Student: How can an antibody grip a mostly helical patch where greasy side chains, including a phenylalanine, lie among charged ones such as aspartate and arginine? My target is the NIF system FeS cluster assembly NifU C-terminal domain-containing protein.

Its sequence is: MQEKVEKALLKVRSFLQADGGDVELVEITEEGVVRVKLTGACAGCPMASMTLKTGIERILKEEVPEVKRVEAA

The starting antibody Fv is: VH: QVQLVQSGAEVKKPGASVKVSCKASGYNFTELSMHWVRQAPGQGLEWVGWILLNNGVTFYAQKFRGRVTMTRDTSISTAYMELSRLRSDDTAVYYCARVNVKFGLGALAYWGRGTLVTVSS VL: QAVLTQPPSVSGAPGQRVTISCTGSSSDGGELDAVHWYQQLPGTAPKLLIYGDNKRPSGVPDRFSGSKSGTSASLAITGLQAEDEADYYCQSADWSQLGLVFGGGTQLTVL

This is the structural model for those sequences.
């Protein structure tokens, strides 16, 4: 699972980097919760939870069906 | 002062290619992406793609893949969009546009004036 | 692929309030990411009017406001003025293409 999640995150990182942000994988729980850290322009902004849900989680679930949800670390 | 200066209008025949330029000033050119957006006469805005200026990574809207190439020359702070195998429905104003990090994901804060590309037989 | 739907036109009299809707649709039915709004005066490039759903860049009057709920966003213009006659576009991220999507645009006429 971790290799698939890392691969999917590489696609997401390019798009975030285009806007001055980035994302790092922190951990994957046994239940399939993926914990990530948003950095750069996306870090700490009010819209960060929306980017996690509408973008990152959606892509991870499509690429890695075992993912249950994505959370900020 | 951020400025995006685009090349002049072009008239092309079907089947030809066009290369539009966008010269940037007033900020670090290699920061962030440059987007290209087009607008056919009387129509809405259509996203074409982006290029990440520091390393040249590109993403194109599905409609344009195989026909569009985006490049940049960092030595003269200029981005380019080339569209090949032109059709009459490619007639449009082509804008370069740039994000500003403080406005969040995908907010196009700076726009060129546009380049009219006319494709007619 | 994401689609943003706007009414093709709206109108209002000077001094009135108008709203312009922007409704998102995608193959997975998800919520909209941040929505930005652009004003395009005739013969000019678009100008960023609202960013991050509801924030105004410096120089944009407070009679322009934005809101978002779920898959729908709205631009409101109060105290309508003749110079507000323009085309308005909503825009969001299109994660299916790792890029952007614009609404079809709304022509505002001031009567």
């Amino acid at each position: 699972m971790q290799e698939k999640v890392e691969k999917a995150l590489l696609k997401v990182r390019s798009f975030l980097q285009a806007d001055g942000g980035d994302v790092e994988l922190v951990e994957i729980t046994e239940e399939g919760v993926v914990r990530v850290k948003l950095t750069g322009a996306c870090a700490g902004c009010p819209m960060a939870s929306m980017t996690l849900k509408t973008g990152i989680e959606r892509i991870l679930k499509e690429e890695v069906p075992e993912v249950k949800r994505v959370e900020a670390a | 002062q951020v400025q995006l200066v685009q090349s002049g209008a072009e008239v092309k025949k079907p089947g030809a290619s066009v290369k539009v330029s966008c010269k940037a000033s007033g900020y670090n050119f290699t920061e962030l992406s440059m987007h290209w957006v087009r607008q056919a006469p009387g129509q809405g805005l259509e996203w074409v793609g982006w290029i990440l200026l520091n390393n040249g990574v590109t993403f194109y809207a599905q409609k344009f893949r195989g026909r569009v190439t985006m490049t940049r020359d960092t030595s003269i702070s200029t981005a380019y969009m080339e569209l090949s195998r032109l059709r009459s429905d490619d007639t449009a104003v082509y804008y370069c546009a740039r994000v500003n990090v403080k406005f969040g994901l995908g907010a196009l804060a700076y726009w060129g004036r546009g380049t009219l590309v006319t494709v007619s037989s | 692929q994401a689609v943003l739907t706007q009414p093709p036109s709206v109108s209002g009299a000077p001094g009135q309030r108008v709203t312009i809707s922007c409704t998102g649709s995608s193959s997975d039915g998800g919520e909209l990411d941040a929505v930005h709004w652009y004003q395009q005066l005739p013969g000019t490039a678009p100008k960023l009017l609202i960013y991050g759903d509801n924030k105004r860049p410096s120089g944009v009057p407070d009679r322009f406001s934005g809101s978002k709920s779920g898959t729908s966003a709205s631009l409101a213009i109060t105290g309508l003025q003749a110079e507000d006659e323009a085309d308005y576009y909503c825009q969001s991220a299109d994660w299916s293409q790792l890029g952007l999507v614009f609404g079809g645009g709304t022509q505002l006429t001031v009567l």

Tutor: It has to cover nonpolar surface while leaving the charges either water or a polar partner. Every structure and binding outcome we discuss is computed, and none is measured. H: and L: mark the binder's heavy and light chains, and target residues have no prefix. Numbering runs sequentially along each chain. Each design is compared with the working design, the best so far.

Student: In CDR-L3, L:W95 rests on F15, T51, G55 and I59, and L:L98 on K11 and F15. Could W to L at position L:95, with L to F at position L:98, give a tighter hold?

Tutor: No, the predicted hold is looser. No reliable pose emerges. Losing the broad tryptophan ring may be costly, but this design cannot separate the substitutions.

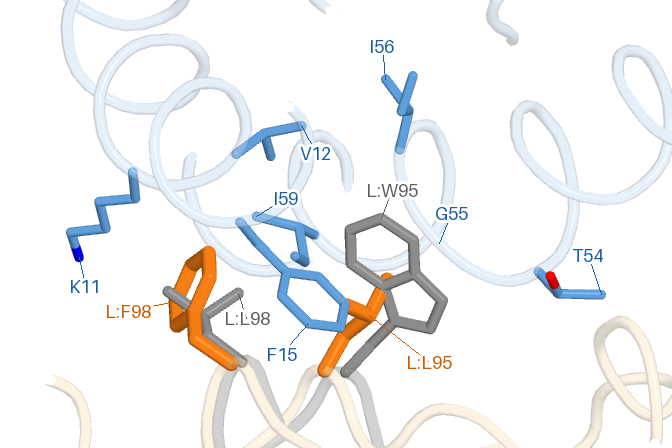
W to L at position L:95 and L to F at position L:98, overlaid on the earlier pose near F15 and I59, with old side chains gray, new ones orange and target residues blue. In every panel, a dashed line is a polar contact in that particular model; the description keeps to bonds found in a majority of the models.

Student: Is binding preserved, improved or reduced by changing only that leucine beside K11 and F15, L to W at position L:98?

Tutor: Reduced, by prediction. The binder cannot be placed with confidence, so it is only an inference that tryptophan is too bulky here.

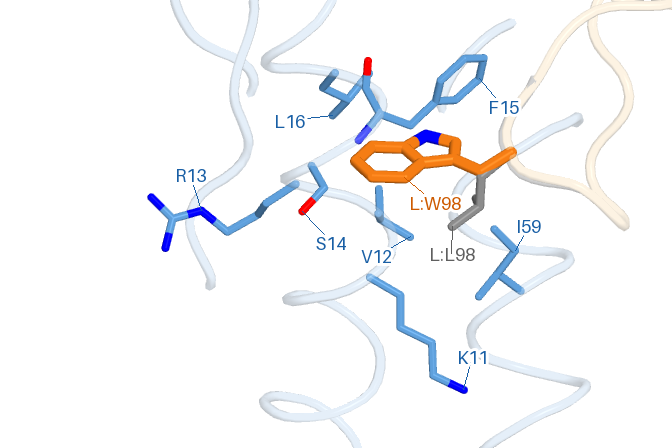
L to W at position L:98, overlaid on the earlier pose near K11, V12, F15 and I59.

Student: H:S33 in CDR-H1 lies against A18 and hydrogen-bonds to its backbone through both backbone and side chain. Judge S to L at position H:33: does binding drop?

Tutor: Yes, predicted binding drops. There is no dependable pose, but leucine lacks serine's hydroxyl and probably crowds a close approach between backbones.

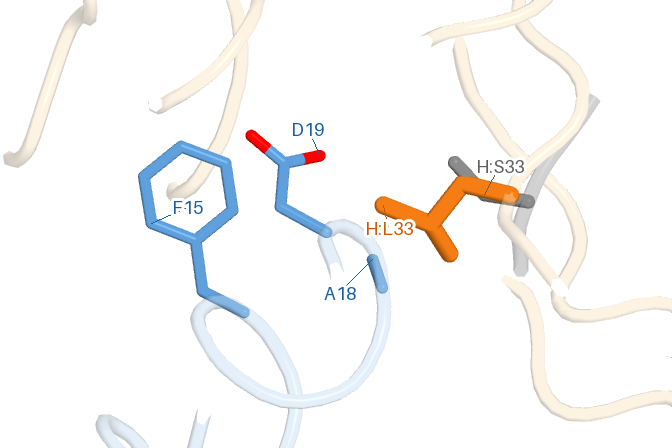
S to L at position H:33, overlaid on the earlier pose near F15, A18 and D19.

Student: H:G106 in CDR-H3 hydrogen-bonds to D19 through its backbone. How does G to F at position H:106 change affinity?

Tutor: The prediction is that it raises it, so this becomes the working design. The backbone bond survives, and the ring settles against F15 and D19. H:L105 trades its packing on those residues for a backbone hydrogen bond to D19, while H:L32 stops packing on D19. The ring plausibly covers nonpolar surface while the backbone satisfies the aspartate.

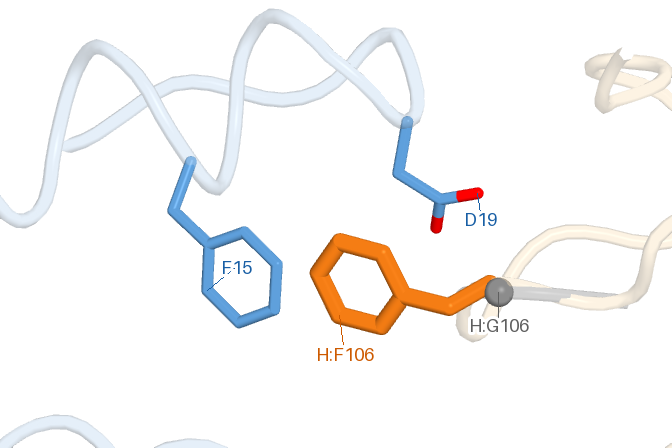
G to F at position H:106, with F15 and D19.

Student: L:W95 still spans F15, T51, G55 and I59. If W to I at position L:95 were adopted, would it be worth keeping?

Tutor: No, computed binding declines, and no trustworthy pose remains. Being greasy seems insufficient here, probably because isoleucine cannot match the reach of a flat indole ring.

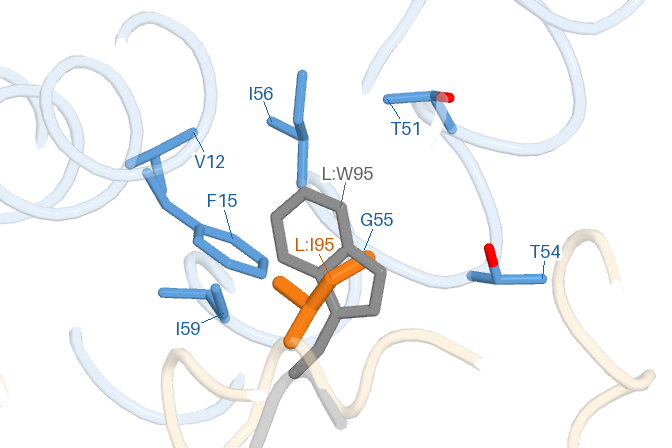
W to I at position L:95, overlaid on the earlier pose near F15, T51, G55 and I59.

Student: L:E31 in CDR-L1 only grazes T54, and L:L98 leans on K11 and F15. Weaker or stronger: E to K at position L:31 with L to N at position L:98?

Tutor: Weaker, as modelled, with no clear pose. Asparagine may suit F15 poorly, or the charge reversal may be unwelcome near R58. Either could be responsible.

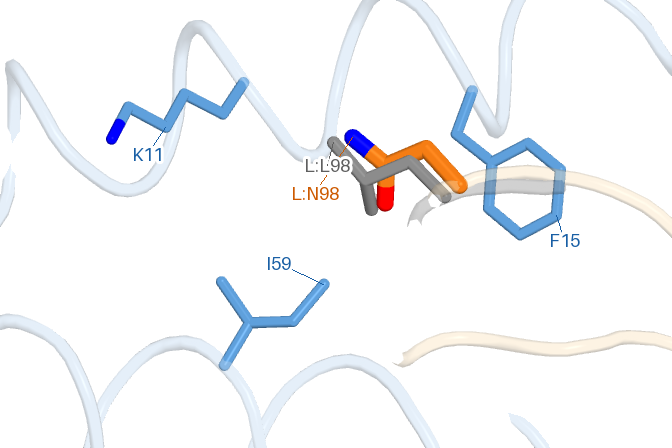
L to N at position L:98, with K11, F15 and I59.

Student: H:L32 in CDR-H1 now just brushes Q17 through G20. Could L to G at position H:32 give a tighter hold?

Tutor: Yes, a tighter hold is predicted, and the working design takes it. Glycine only skims Q17 and A18, but H:V101 gains packing on G20 and L:W95 on L16. Removing a little-used side chain may let the neighbouring loops settle closer.

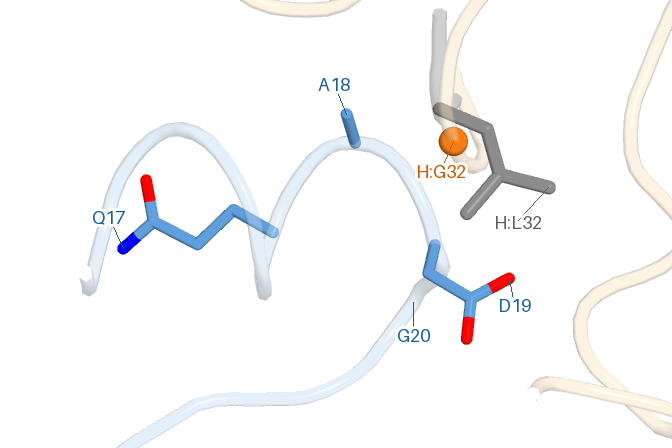
L to G at position H:32, with Q17, A18, D19 and G20.

Student: L:G99 in CDR-L3 hardly reaches F15. Is binding preserved, improved or reduced following G to I at position L:99?

Tutor: Reduced, in the prediction. Isoleucine makes no more of F15. Elsewhere, H:L105 shifts from M47 to A48, L:W95 shifts from T51 to L52, H:F106 gains A18, and the salt bridge from L:D28 to R58 disappears. A side chain here may disturb the loop's shape.

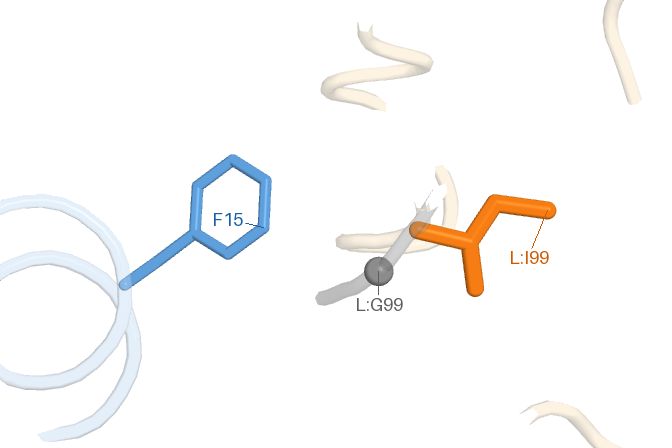
G to I at position L:99, with F15.

Student: L:D33 in CDR-L1 now lightly touches M50 and T54, while L:L98 sits on K11 and F15. Judge D to L at position L:33 with L to F at position L:98: does binding drop?

Tutor: No, predicted binding climbs, and both enter the working design. L:L33 packs against M50 and T54, and L:F98 adds V12 and I59 to the leucine's contacts. L:W95 also gains V12 and I56, and H:L52 gains A18. Leucine probably suits methionine better than a carboxylate does, and phenylalanine may fill space without tryptophan's bulk, but neither earns the credit alone.

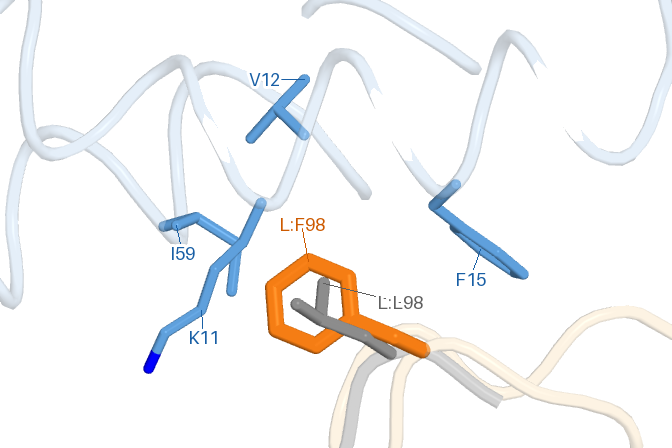
L to F at position L:98, with K11, V12, F15 and I59.

Student: L:A93 in CDR-L3 contacts F15. How does A to Y at position L:93 change affinity?

Tutor: It is expected to leave it about unchanged, so the working design keeps alanine. Tyrosine also lies on F15, while H:F106 gains A18 and L:W95 loses I56. The larger side chain seems to bring no net benefit.

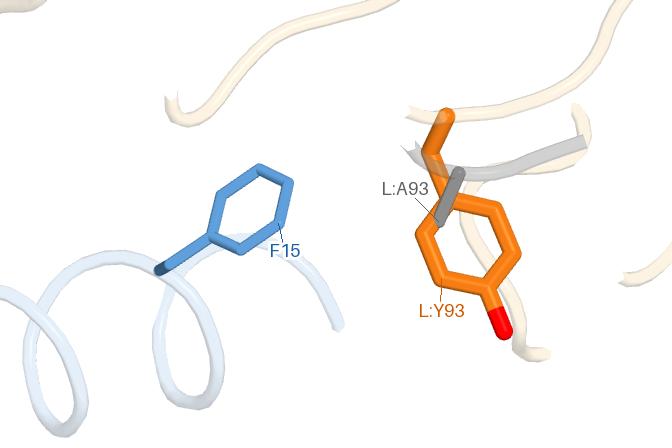
A to Y at position L:93, with F15.

Student: H:L52 in CDR-H2 touches Q17 and A18. H:L105 rests on M47 and bonds to D19 through its backbone. Would L to I at position H:52 with L to G at position H:105 be worth keeping?

Tutor: No, modelled binding declines. H:I52 adds S14 and H:F106 adds A18, while H:G105 keeps the D19 bond but gives up M47. L:D28 loses its packing and salt bridge with R58. Those losses may matter, though neither substitution is isolated.

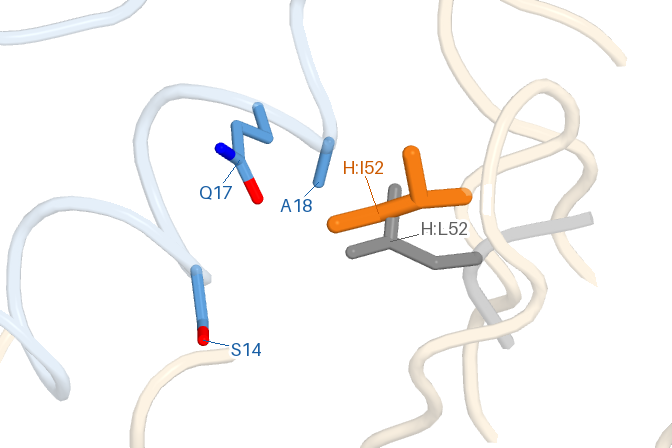
L to I at position H:52, with S14, Q17 and A18.

Student: L:F98 lies among K11, V12, F15 and I59. Weaker or stronger: the binder with F to E at position L:98?

Tutor: Far weaker, by prediction. Glutamate retains only F15 and forms no salt bridge with K11, and L:D28 stops packing on R58. Despite the nearby lysine, this spot appears to want nonpolar surface, and stripping water from a carboxylate is expensive.

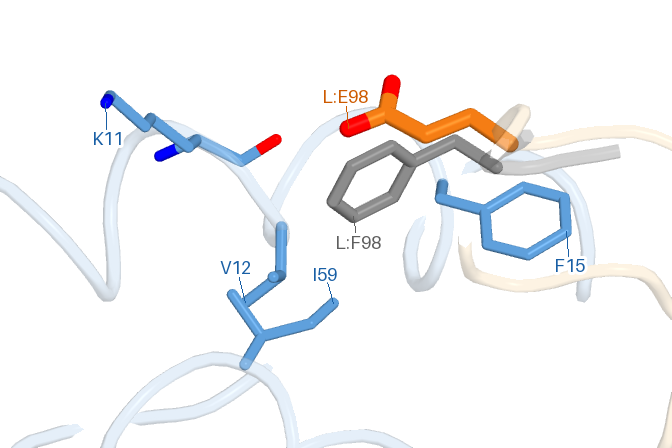
F to E at position L:98, with K11, V12, F15 and I59.

Student: L:L32 in CDR-L1 only skims M50, as L:G99 does F15. Could L to I at position L:32 with G to F at position L:99 give a tighter hold?

Tutor: No, the computed hold is much looser. Neither new residue keeps a steady contact with the target, and L:W95 loses V12 and I56, though H:F106 gains A18. The harm is probably indirect, through the shape of either loop.

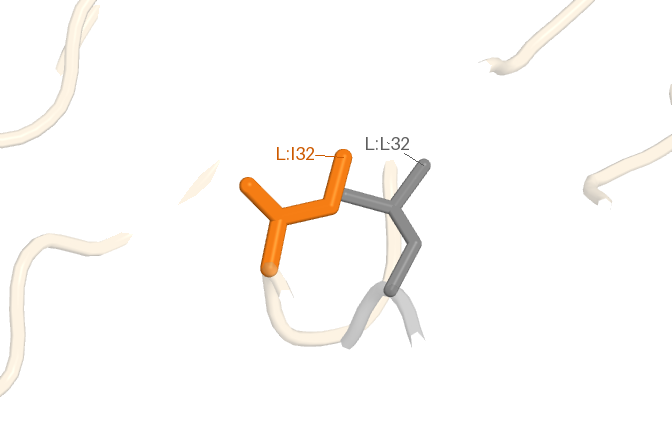
L to I at position L:32, with no target residue near enough to draw.

Student: H:L105 still contacts M47 and bonds to D19, and L:A93 touches F15. Is binding preserved, improved or reduced following L to G at position H:105 with A to Y at position L:93?

Tutor: Improved, as predicted, and the working design takes both. H:G105 keeps the D19 bond and L:Y93 stays on F15. H:V101 gains D19 and H:F106 gains A18, although L:L33 loses T54, L:W95 loses I56 and L:F98 loses V12. Since the tyrosine alone changes little, glycine appears to help in its company, perhaps by making room. The contacts do not settle why.

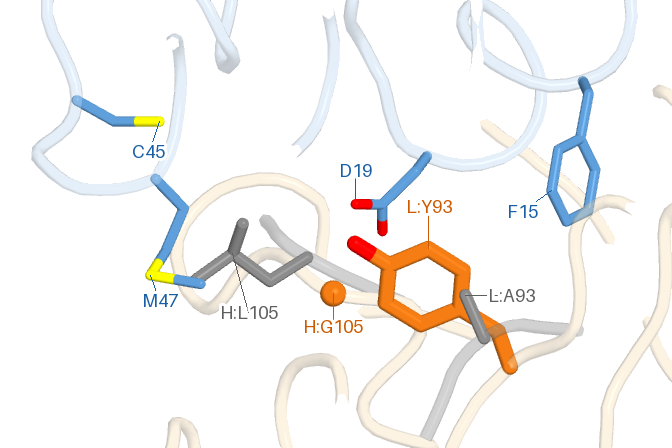
L to G at position H:105 and A to Y at position L:93, with F15, D19, C45 and M47.

Student: H:W50 in CDR-H2 covers S14, F15 and A18, and L:D28 in CDR-L1 packs against R58 in a salt bridge. Judge W to L at position H:50 with D to Q at position L:28: does binding drop?

Tutor: No, predicted binding holds about steady, and the working design stays as it is. H:L50 keeps only A18, and L:Q28 touches T54 instead of R58. H:L52 picks up S14, and H:F59 picks up S14 and F15, which may compensate. Apparently neither that tryptophan nor the salt bridge is indispensable.

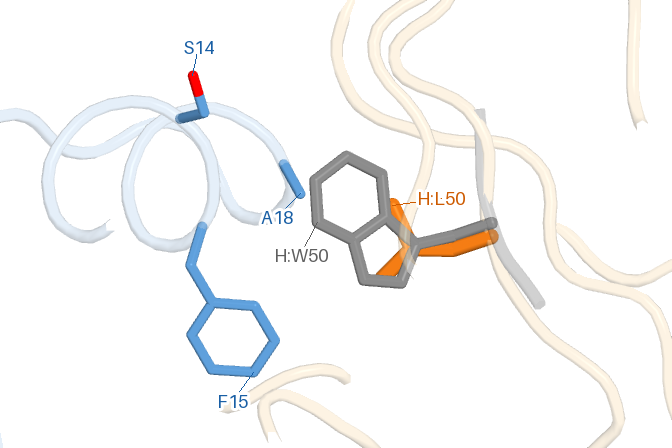
W to L at position H:50, with S14, F15 and A18.

Student: L:L33 rests on M50, and L:G99 still grazes F15. How does L to W at position L:33 with G to V at position L:99 change affinity?

Tutor: It is expected to lower it sharply. L:W33 reaches M47 as well as M50, and H:F59 gains F15, but L:V99 finds no lasting contact. H:S33 loses its backbone-to-backbone bond with A18, H:V101 its packing on D19, and L:D28 its packing on R58. Added bulk at either position may shift the whole binder.

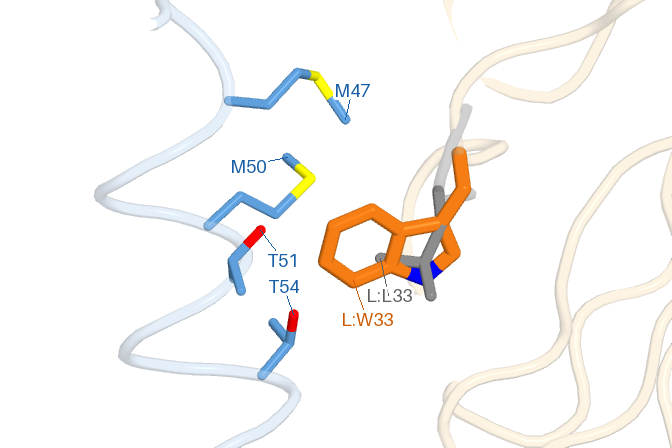
L to W at position L:33, with M47, M50, T51 and T54.

Student: H:F106 lies against F15, A18 and D19, with its backbone bonded to D19. If F to G at position H:106 were adopted, would it be worth keeping?

Tutor: No, modelled binding declines steeply. The backbone bond persists and L:Y93 gains a hydrogen bond to D19, but the ring's packing is gone. L:W95 also trades L16 for I59, and L:E31 loses M50. The extra polar contact seems a poor replacement for the ring.

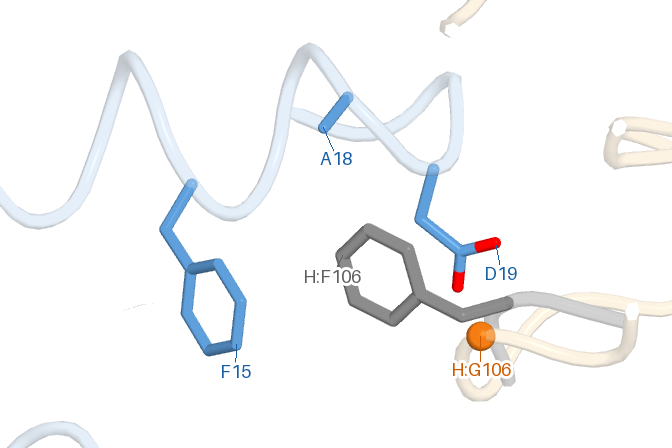
F to G at position H:106, with F15, A18 and D19.

Student: Take that same ring on F15, A18 and D19. Weaker or stronger: the binder with F to V at position H:106?

Tutor: Much weaker, by prediction, and without a credible pose. Valine is probably too short to replace the ring, and its branching near the backbone may strain the loop.

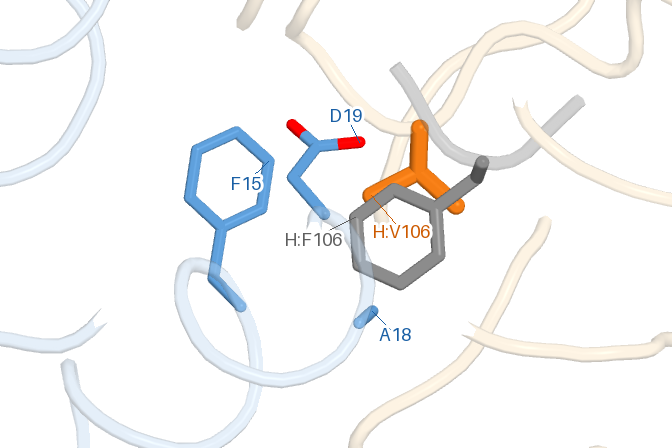
F to V at position H:106, with F15, A18 and D19.

Student: Which design comes out best overall?

Tutor: The working design, which differs from the start by H:G32, H:G105, H:F106, L:L33, L:Y93 and L:F98. It is predicted to bind far better than the starting Fv, with moderate confidence in the modelled interface.

Its sequence is: VH: QVQLVQSGAEVKKPGASVKVSCKASGYNFTEGSMHWVRQAPGQGLEWVGWILLNNGVTFYAQKFRGRVTMTRDTSISTAYMELSRLRSDDTAVYYCARVNVKFGGFALAYWGRGTLVTVSS VL: QAVLTQPPSVSGAPGQRVTISCTGSSSDGGELLAVHWYQQLPGTAPKLLIYGDNKRPSGVPDRFSGSKSGTSASLAITGLQAEDEADYYCQSYDWSQFGLVFGGGTQLTVL

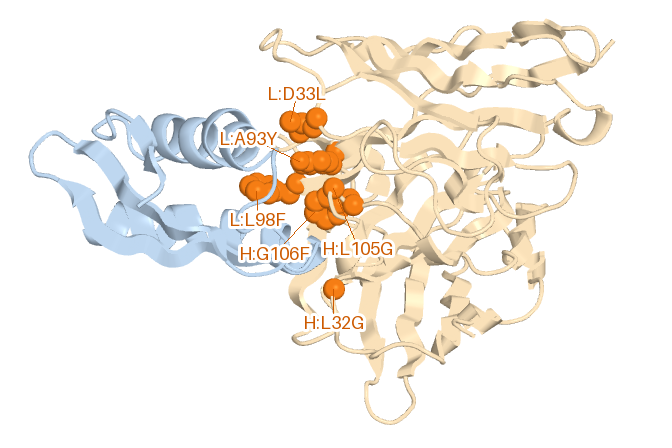
The whole final complex, with the target pale blue, the binder pale orange and side chains that differ from the start as orange spheres.

Student: So what does this target want from a binder?

Tutor: The predictions favor aromatic rings around F15, above all H:F106, L:W95 and L:F98. Next to them, they favor backbone hydrogen bonds to D19 from H:105 and H:106, and a small polar residue, H:S33, against the backbone of A18. Glycine suits H:32, and also H:105 alongside L:Y93. Leucine at L:33 fits against M50, although its contribution is never isolated. H:W50 and the salt bridge to R58 look more negotiable.

They argue against shrinking the rings at H:106 or L:95, placing glutamate or tryptophan at L:98, or putting leucine at H:33. They also favor leaving L:G99 alone, since every design that enlarges it has weaker predicted binding.